Student: The target is a DUF721 domain-containing protein from Balneolaceae, possibly just one domain of it. Its sequence is: MRFDTPKSLSSVLEEFIEKFPQKRKLKQGMILSAFAEVVGERMASEVEDLHFEGTKLAIKVKHPSWRAEIHANRFSIAKRLNSKVKGDVVSDIIVRS

The starting binder is a nanobody: EVQLQESGGGLVQAGGSLRLSCAASGSIGRMSLMGWYRQAPGKQREVVAVILNEEMIRYVDSVKGRFTISRDNAKNTVYLQMNSLKPEDTAVYYCNVYDLLTGKTAEWGKGTLVTVSS

Predicted complex (target, then binder):
Amino acid sequence: MRFDTPKSLSSVLEEFIEKFPQKRKLKQGMILSAFAEVVGERMASEVEDLHFEGTKLAIKVKHPSWRAEIHANRFSIAKRLNSKVKGDVVSDIIVRS
Amino acid sequence: EVQLQESGGGLVQAGGSLRLSCAASGSIGRMSLMGWYRQAPGKQREVVAVILNEEMIRYVDSVKGRFTISRDNAKNTVYLQMNSLKPEDTAVYYCNVYDLLTGKTAEWGKGTLVTVSS
Repeated sequence: MRFDTPKSLSSVLEEFIEKFPQKRKLKQGMILSAFAEVVGERMASEVEDLHFEGTKLAIKVKHPSWRAEIHANRFSIAKRLNSKVKGDVVSDIIVRS
Repeated sequence: EVQLQESGGGLVQAGGSLRLSCAASGSIGRMSLMGWYRQAPGKQREVVAVILNEEMIRYVDSVKGRFTISRDNAKNTVYLQMNSLKPEDTAVYYCNVYDLLTGKTAEWGKGTLVTVSS
């Protein structure tokens, strides 16, 4: 039992979360909620839809210049999102019109 | 800042039941885990149960089948129904709110004392 040794509350809860049966869905939800923080308000305001297709994050953006910018930065965005949830949850980003 | 107020503790005989409540004031994020924790005399605070939603609940093994955690998001309140209480459940019970995105918790409240006599 990890609760029988000194640990911070956040450390204990992170271990609890890792044992959730649906931890992947939890972390995907966290990524969707954190998206605007990671990419910034300007880019986030151009996104019309954001959802997971398996391990890939699909981002719907109508304006071609914003699609190009998201695509050019897709690996950096995926890395920052995964770092935010401390997991390898986003495998790729797909930009759609 | 989130403020917490625990209530519902008391003295109960072994085998009895208690229902704890904890109201959170202020704004909590939608990715916030609410939970119950307890600290027995001379021991470290331990997680008892945590809830994000009705599908994401976890209990420490020693209370499974006896305790039920629930939350009412309209009231920002978390509950702990404690049945089949044992003397080893004697502790001060605390609630807290953990923001999954920021890793921040609220300041601990005073807690509510549960004493289970044999």

Where on the target does it sit?

Tutor: On a largely helical surface running from target L9 to about S33, with the N-terminal tail nearby. Numbering is sequential along each chain, not by an antibody scheme. All the structures and outcomes here are computed, and none has been confirmed by experiment. Each candidate carries one swap and is compared with the reference, the best design so far.

Student: What does R58→Q do in the binder's CDR2?

Tutor: It comes out level in the prediction. R58 hydrogen-bonds to the backbone of target F16 and lies against F16, K19 and F20. Glutamine keeps only the contacts with the two phenylalanines, so the hydrogen bond seems dispensable. The starting design remains the reference.

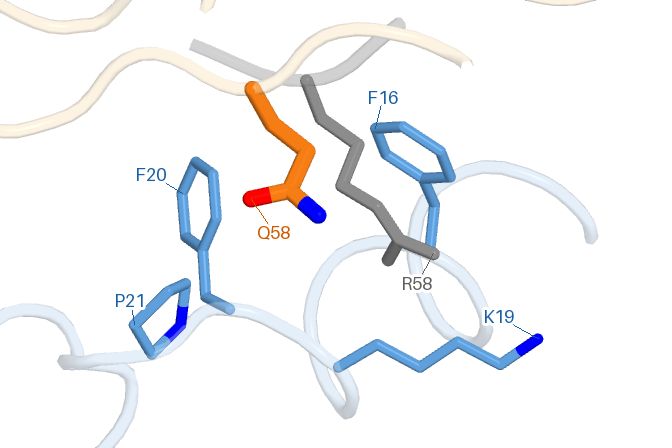
Binder R58→Q beside target F16, K19, F20 and P21, with the old side chain gray, the new one orange and the target's residues blue. Throughout, dashed lines are the polar contacts of just the one model drawn; only those that persist from model to model count as bonds in the text.

Student: And M31→F, in CDR1?

Tutor: This candidate comes out ahead in the prediction. Methionine rests on target G29 and M30, while phenylalanine also reaches L26 and S33. Glycine has no side chain, so G29 probably leaves room for a broad ring to settle against the helix. Elsewhere, binder L52, M56 and Y98 gain contacts with target L26, Q22 and E14, respectively. The design with F31 becomes the reference.

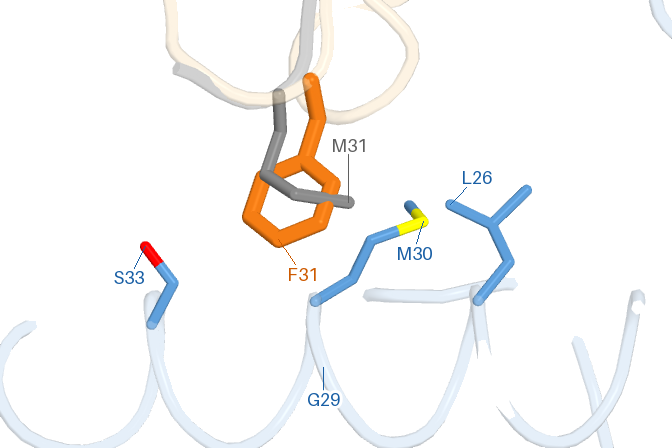
Binder M31→F with target L26, G29, M30 and S33.

Student: What about T105→N in CDR3?

Tutor: The prediction shows no real change. Both small polar residues touch target L9. Binder Y98 loses its hydrogen bond to target E14 and binder N96 leaves L9, while binder V47 picks up target V12, with no apparent net effect. T105 stays.

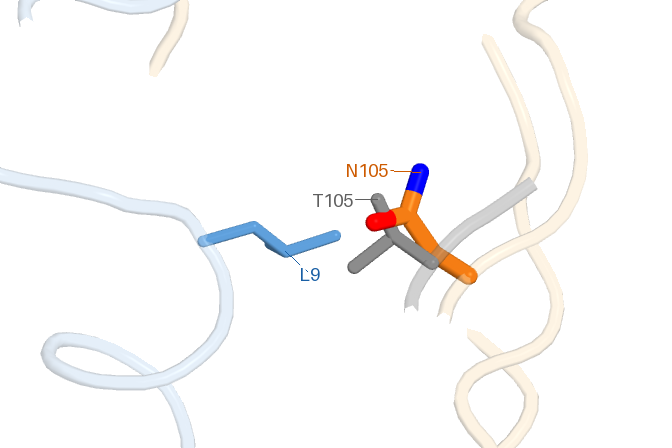
Binder T105→N next to target L9.

Student: How does L101→R fare, in the same loop?

Tutor: It comes out behind in the prediction. Leucine lies against target M30, whereas arginine finds no lasting partner. A charged group that prefers water is probably a poor substitute for a greasy side chain beside methionine, and L101 is kept.

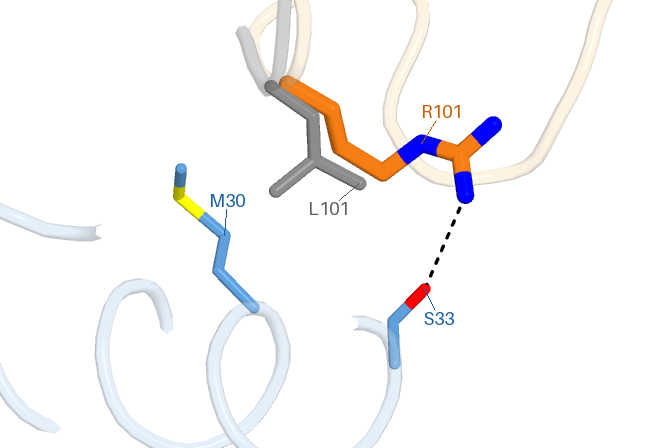
Binder L101→R near target M30 and S33.

Student: Suppose CDR1 takes L33→F.

Tutor: Candidate and reference finish about even. Leucine meets target L13 and I17, and the ring adds F16. Meanwhile binder V50 gains target L13, but binder M56 and Y98 lose contacts with target Q22 and E14. The extra bulk seems to fit without improving the interface as a whole, so L33 remains.

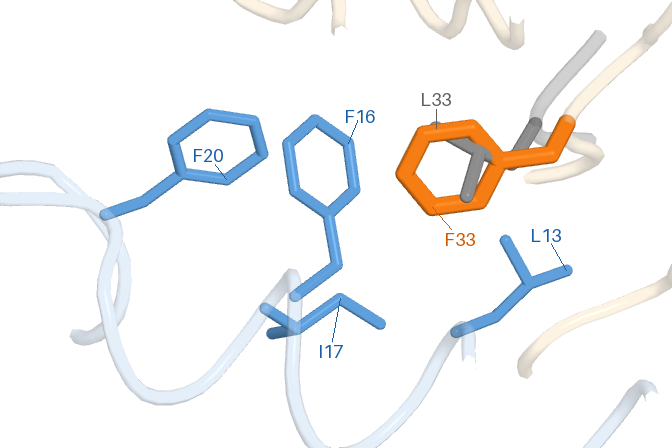
Binder L33→F among target L13, F16, I17 and F20.

Student: What happens with Y98→G in CDR3?

Tutor: The prediction puts it behind. Tyrosine covers target S10, L13 and E14 and hydrogen-bonds to E14, while glycine only grazes L13. The binder also shifts, and its M56 and L100 lose target Q22 and L26. Since the T105→N candidate loses that hydrogen bond at no clear cost, the ring's bulk is likely the more important part. The reference keeps Y98.

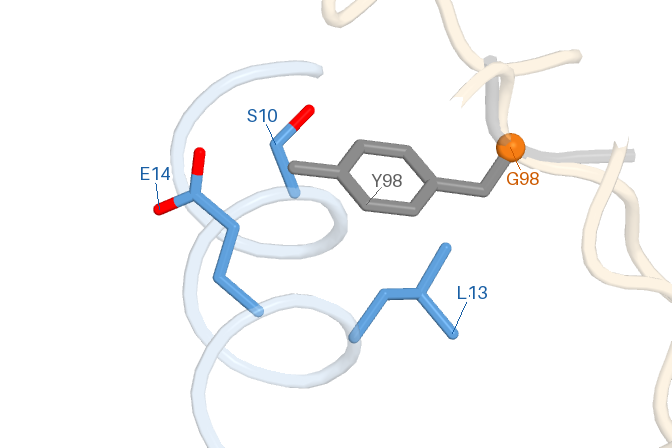
Binder Y98→G facing target S10, L13 and E14.

Student: And F31→K, back in CDR1?

Tutor: That comes out far behind in the prediction. Phenylalanine spans target L26, G29, M30 and S33, but with lysine the binder cannot be placed reliably, so there are no new contacts to read. Presumably this mostly nonpolar patch offers a charge nothing to pair with. F31 stays.

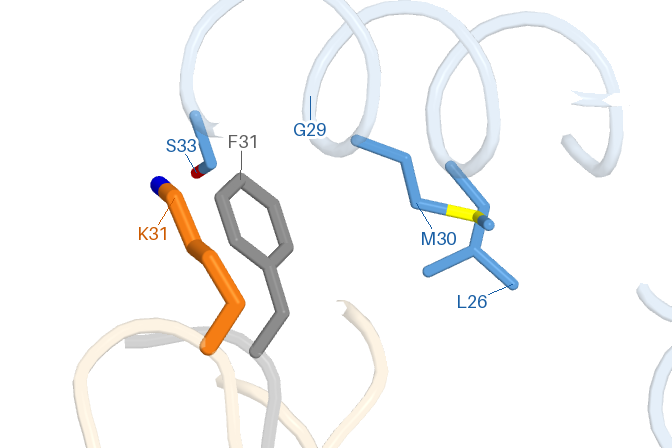
Binder F31→K with target L26, G29, M30 and S33.

Student: Does I57→V in CDR2 change anything?

Tutor: It ends up level with the reference. Isoleucine and valine both just brush target F20, so trimming a methyl group probably removes little that the target touches. The swap is not carried forward.

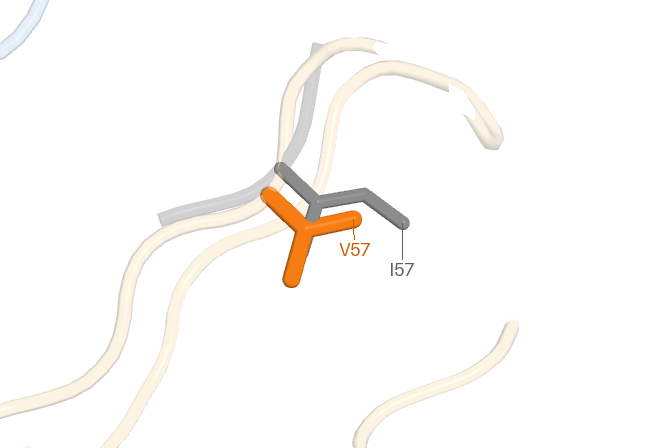
Binder I57→V, with no target residue close enough to be drawn.

Student: What of L101→G?

Tutor: In the prediction it falls far behind. Leucine's contact with target M30 gives way to a complex with no trustworthy arrangement. Glycine removes the side chain and may also loosen CDR3. Together with the arginine result, this suggests that the position needs nonpolar bulk, and leucine is retained.

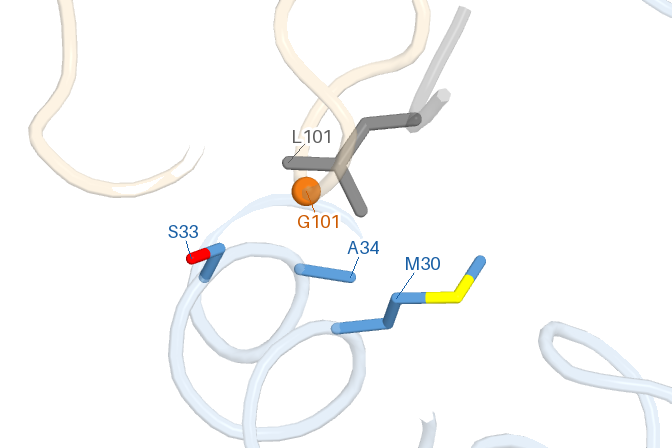
Binder L101→G near target M30, S33 and A34.

Student: How about F31→V?

Tutor: Valine comes out behind in the prediction. It keeps target M30 but loses the ring's reach to L26, G29 and S33. A salt bridge appears elsewhere, between binder E46 and target R2, without making up the difference. Being hydrophobic is apparently not enough when the side chain is this short, so F31 remains.

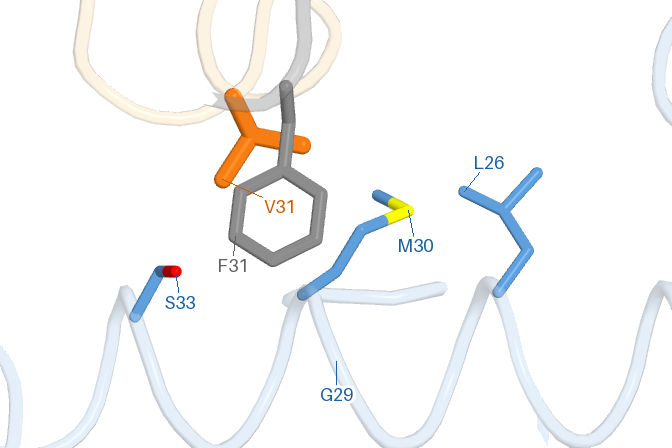
Binder F31→V against target L26, G29, M30 and S33.

Student: And F31→S?

Tutor: This one trails by a wide margin. In place of the ring's broad contact around target G29 and M30, the prediction finds no dependable placement for the binder. Serine is both small and polar, which fits the pattern: phenylalanine does better than methionine, valine falls short, and lysine and serine do worst. The reference is unchanged.

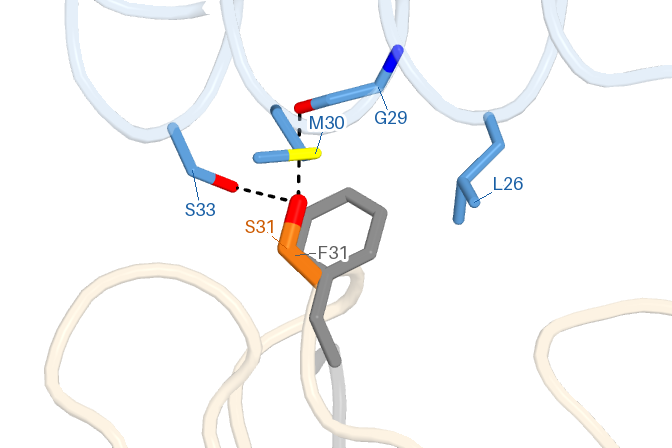
Binder F31→S beside target L26, G29, M30 and S33.

Student: What does L100→K do in CDR3?

Tutor: It comes out behind in the prediction. Leucine nestles among target I17, L26 and M30. Lysine keeps I17 and M30 and forms a salt bridge with E14, but gives up L26. The ion pair probably cannot repay the lost packing and the cost of bringing a charge into greasy surroundings. L100 is kept.

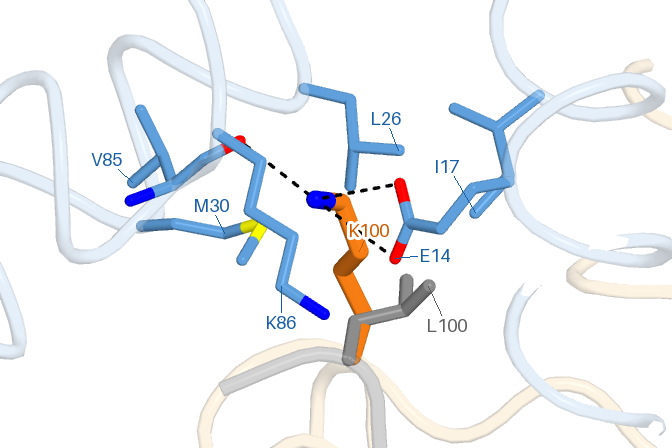
Binder L100→K with target E14, I17, L26, M30, V85 and K86.

Student: And G103→R, further along that loop?

Tutor: The prediction places it ahead. Glycine only skims target S10. Arginine reaches another stretch of the target, hydrogen-bonding to the K84 backbone and lying along K86, and binder L101 gains a contact with K84 too. Arginine and K86 are both positive, but the added contacts seem to outweigh any repulsion. The reference now carries both F31 and R103.

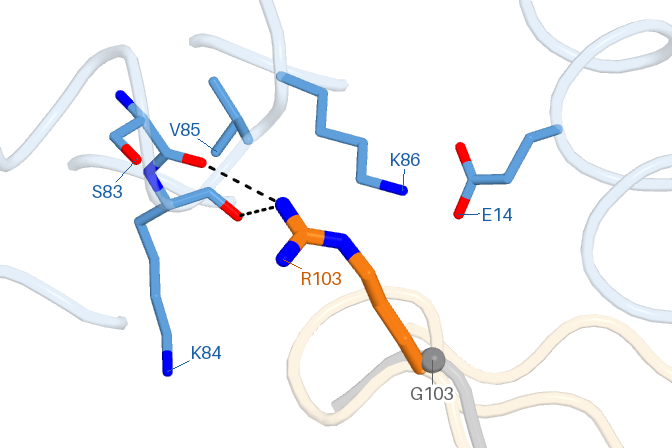
Binder G103→R with target E14, S83, K84, V85 and K86.

Student: Where does L33→T land?

Tutor: About even with the new reference. Leucine contacts target L13, while threonine hardly reaches it. Binder V50 picks up L13, perhaps compensating, and binder T105 loses target L9. With phenylalanine also neutral, position 33 looks tolerant of different sizes. Leucine stays.

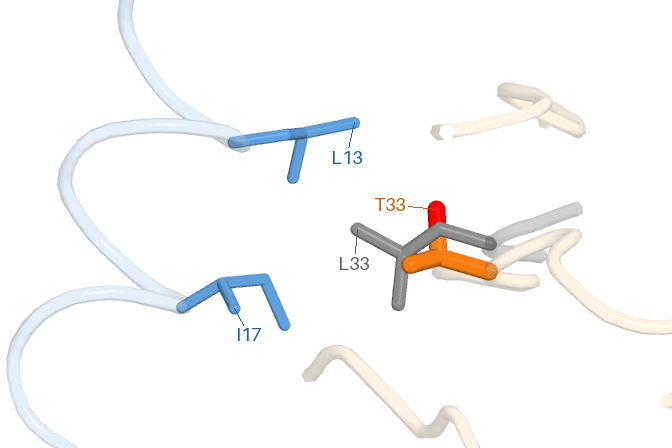
Binder L33→T near target L13 and I17.

Student: What about V50→K in CDR2?

Tutor: That candidate comes out behind in the prediction. Valine touches target F16, and lysine touches both L13 and F16, probably putting its charge in a nonpolar spot. Binder L33 and M56 gain contacts with F16, but framework residues Q44, R45 and E46 lose interactions with the target's tail at D4, F3 and R2, including a backbone hydrogen bond. Either the charge or that loosening could be responsible. V50 is retained.

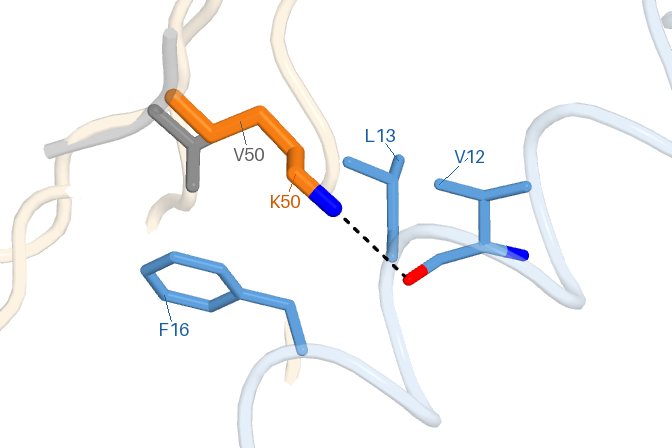
Binder V50→K facing target V12, L13 and F16.

Student: How does R30→P go, in CDR1?

Tutor: The prediction is essentially unchanged. In the reference, arginine makes only glancing contact with target S33, and proline does the same. The loop appears to accept proline's stiffer backbone, but the swap is not adopted.

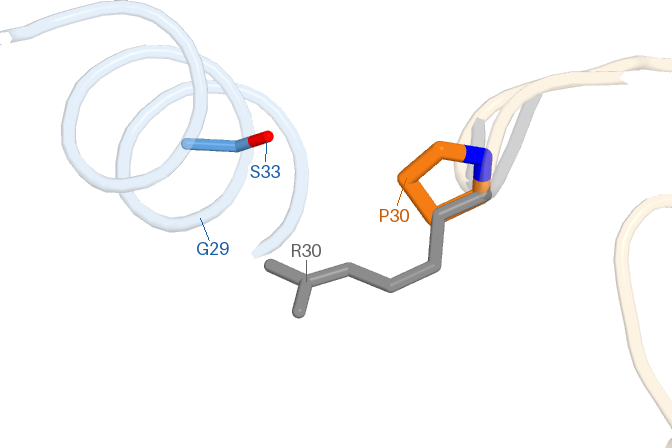
Binder R30→P near target G29 and S33.

Student: And I57→M?

Tutor: It comes out level. Methionine, like isoleucine, stays at the fringe of target F20, and binder E46 loses its contact with target R2 at no evident cost. Neither a shorter nor a longer side chain seems to matter here, so I57 remains.

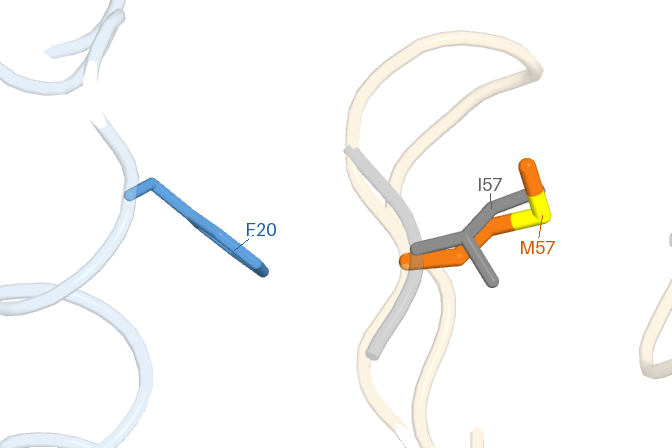
Binder I57→M beside target F20.

Student: What does reversing a charge with R30→D do?

Tutor: It makes no appreciable difference to the prediction. Arginine's faint touch on target S33 disappears, aspartate has no steady partner, and binder L101 loses target K84. The charge probably faces mostly solvent. The reference keeps R30.

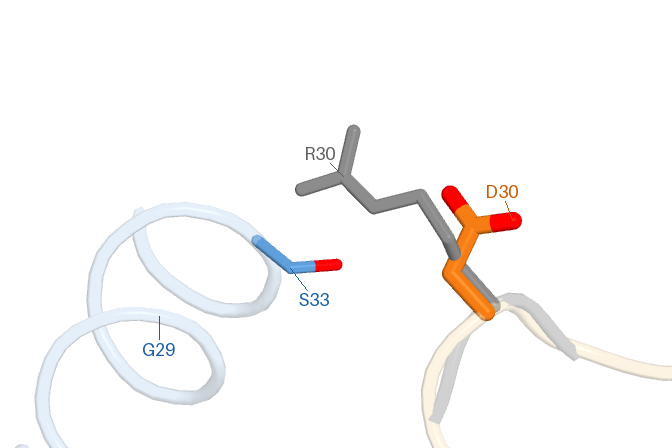
Binder R30→D near target G29 and S33.

Student: And R30→L?

Tutor: Leucine also ties with the reference. It grazes target S33 as arginine does, while binder Q44 loses a contact with target D4. Position 30 seems too peripheral for its chemistry to count, even though it is next to F31. This swap is left out too.

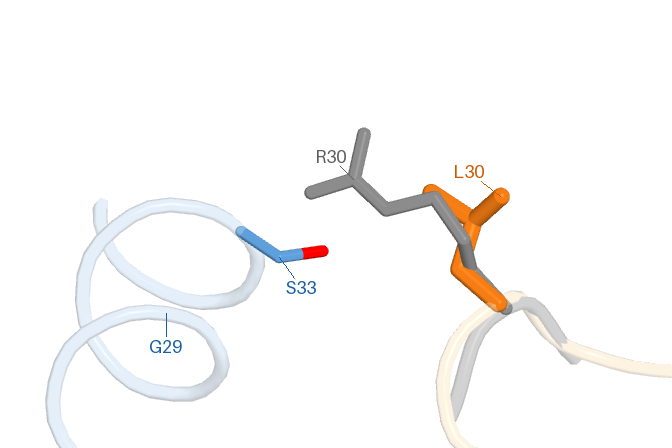
Binder R30→L alongside target G29 and S33.

Student: Which design is best overall?

Tutor: The one with M31→F and G103→R. It comes out far ahead of the start in the prediction, though the modelled interface is only moderately confident. Its sequence is: EVQLQESGGGLVQAGGSLRLSCAASGSIGRFSLMGWYRQAPGKQREVVAVILNEEMIRYVDSVKGRFTISRDNAKNTVYLQMNSLKPEDTAVYYCNVYDLLTRKTAEWGKGTLVTVSS

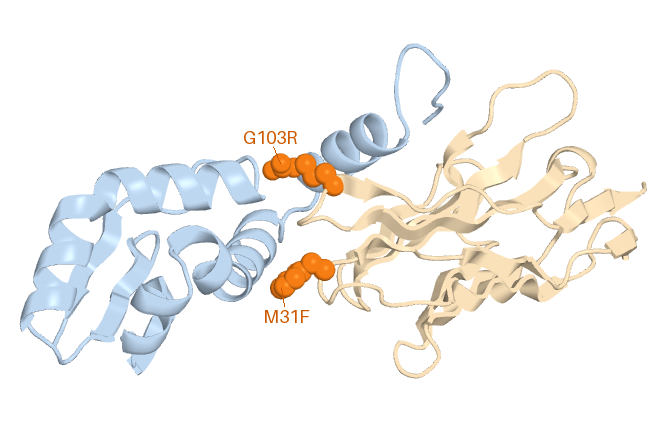
The whole final complex, with the target pale blue, the binder pale orange and the side chains that differ from the start as orange spheres.

Student: So what does this target want from a binder?

Tutor: The predictions favor nonpolar cover for its helical surface. That means a large hydrophobic side chain at binder position 31, phenylalanine being the best tried, over target L26, G29, M30 and S33. They also favor leucines at 100 and 101 around target M30, tyrosine at 98 across S10, L13 and E14, and valine at 50 against F16. At the edge, arginine at 103 suits the target's K84 backbone and K86. The framework holds the target's tail and L9 in the final model, though no swap tests it directly.

Binder positions 30, 33, 57, 58 and 105 accept the swaps tried without gain. The predictions argue against shrinking 31, 98 or 101, and against positive charges at 31, 50, 100 or 101, even where a salt bridge can form.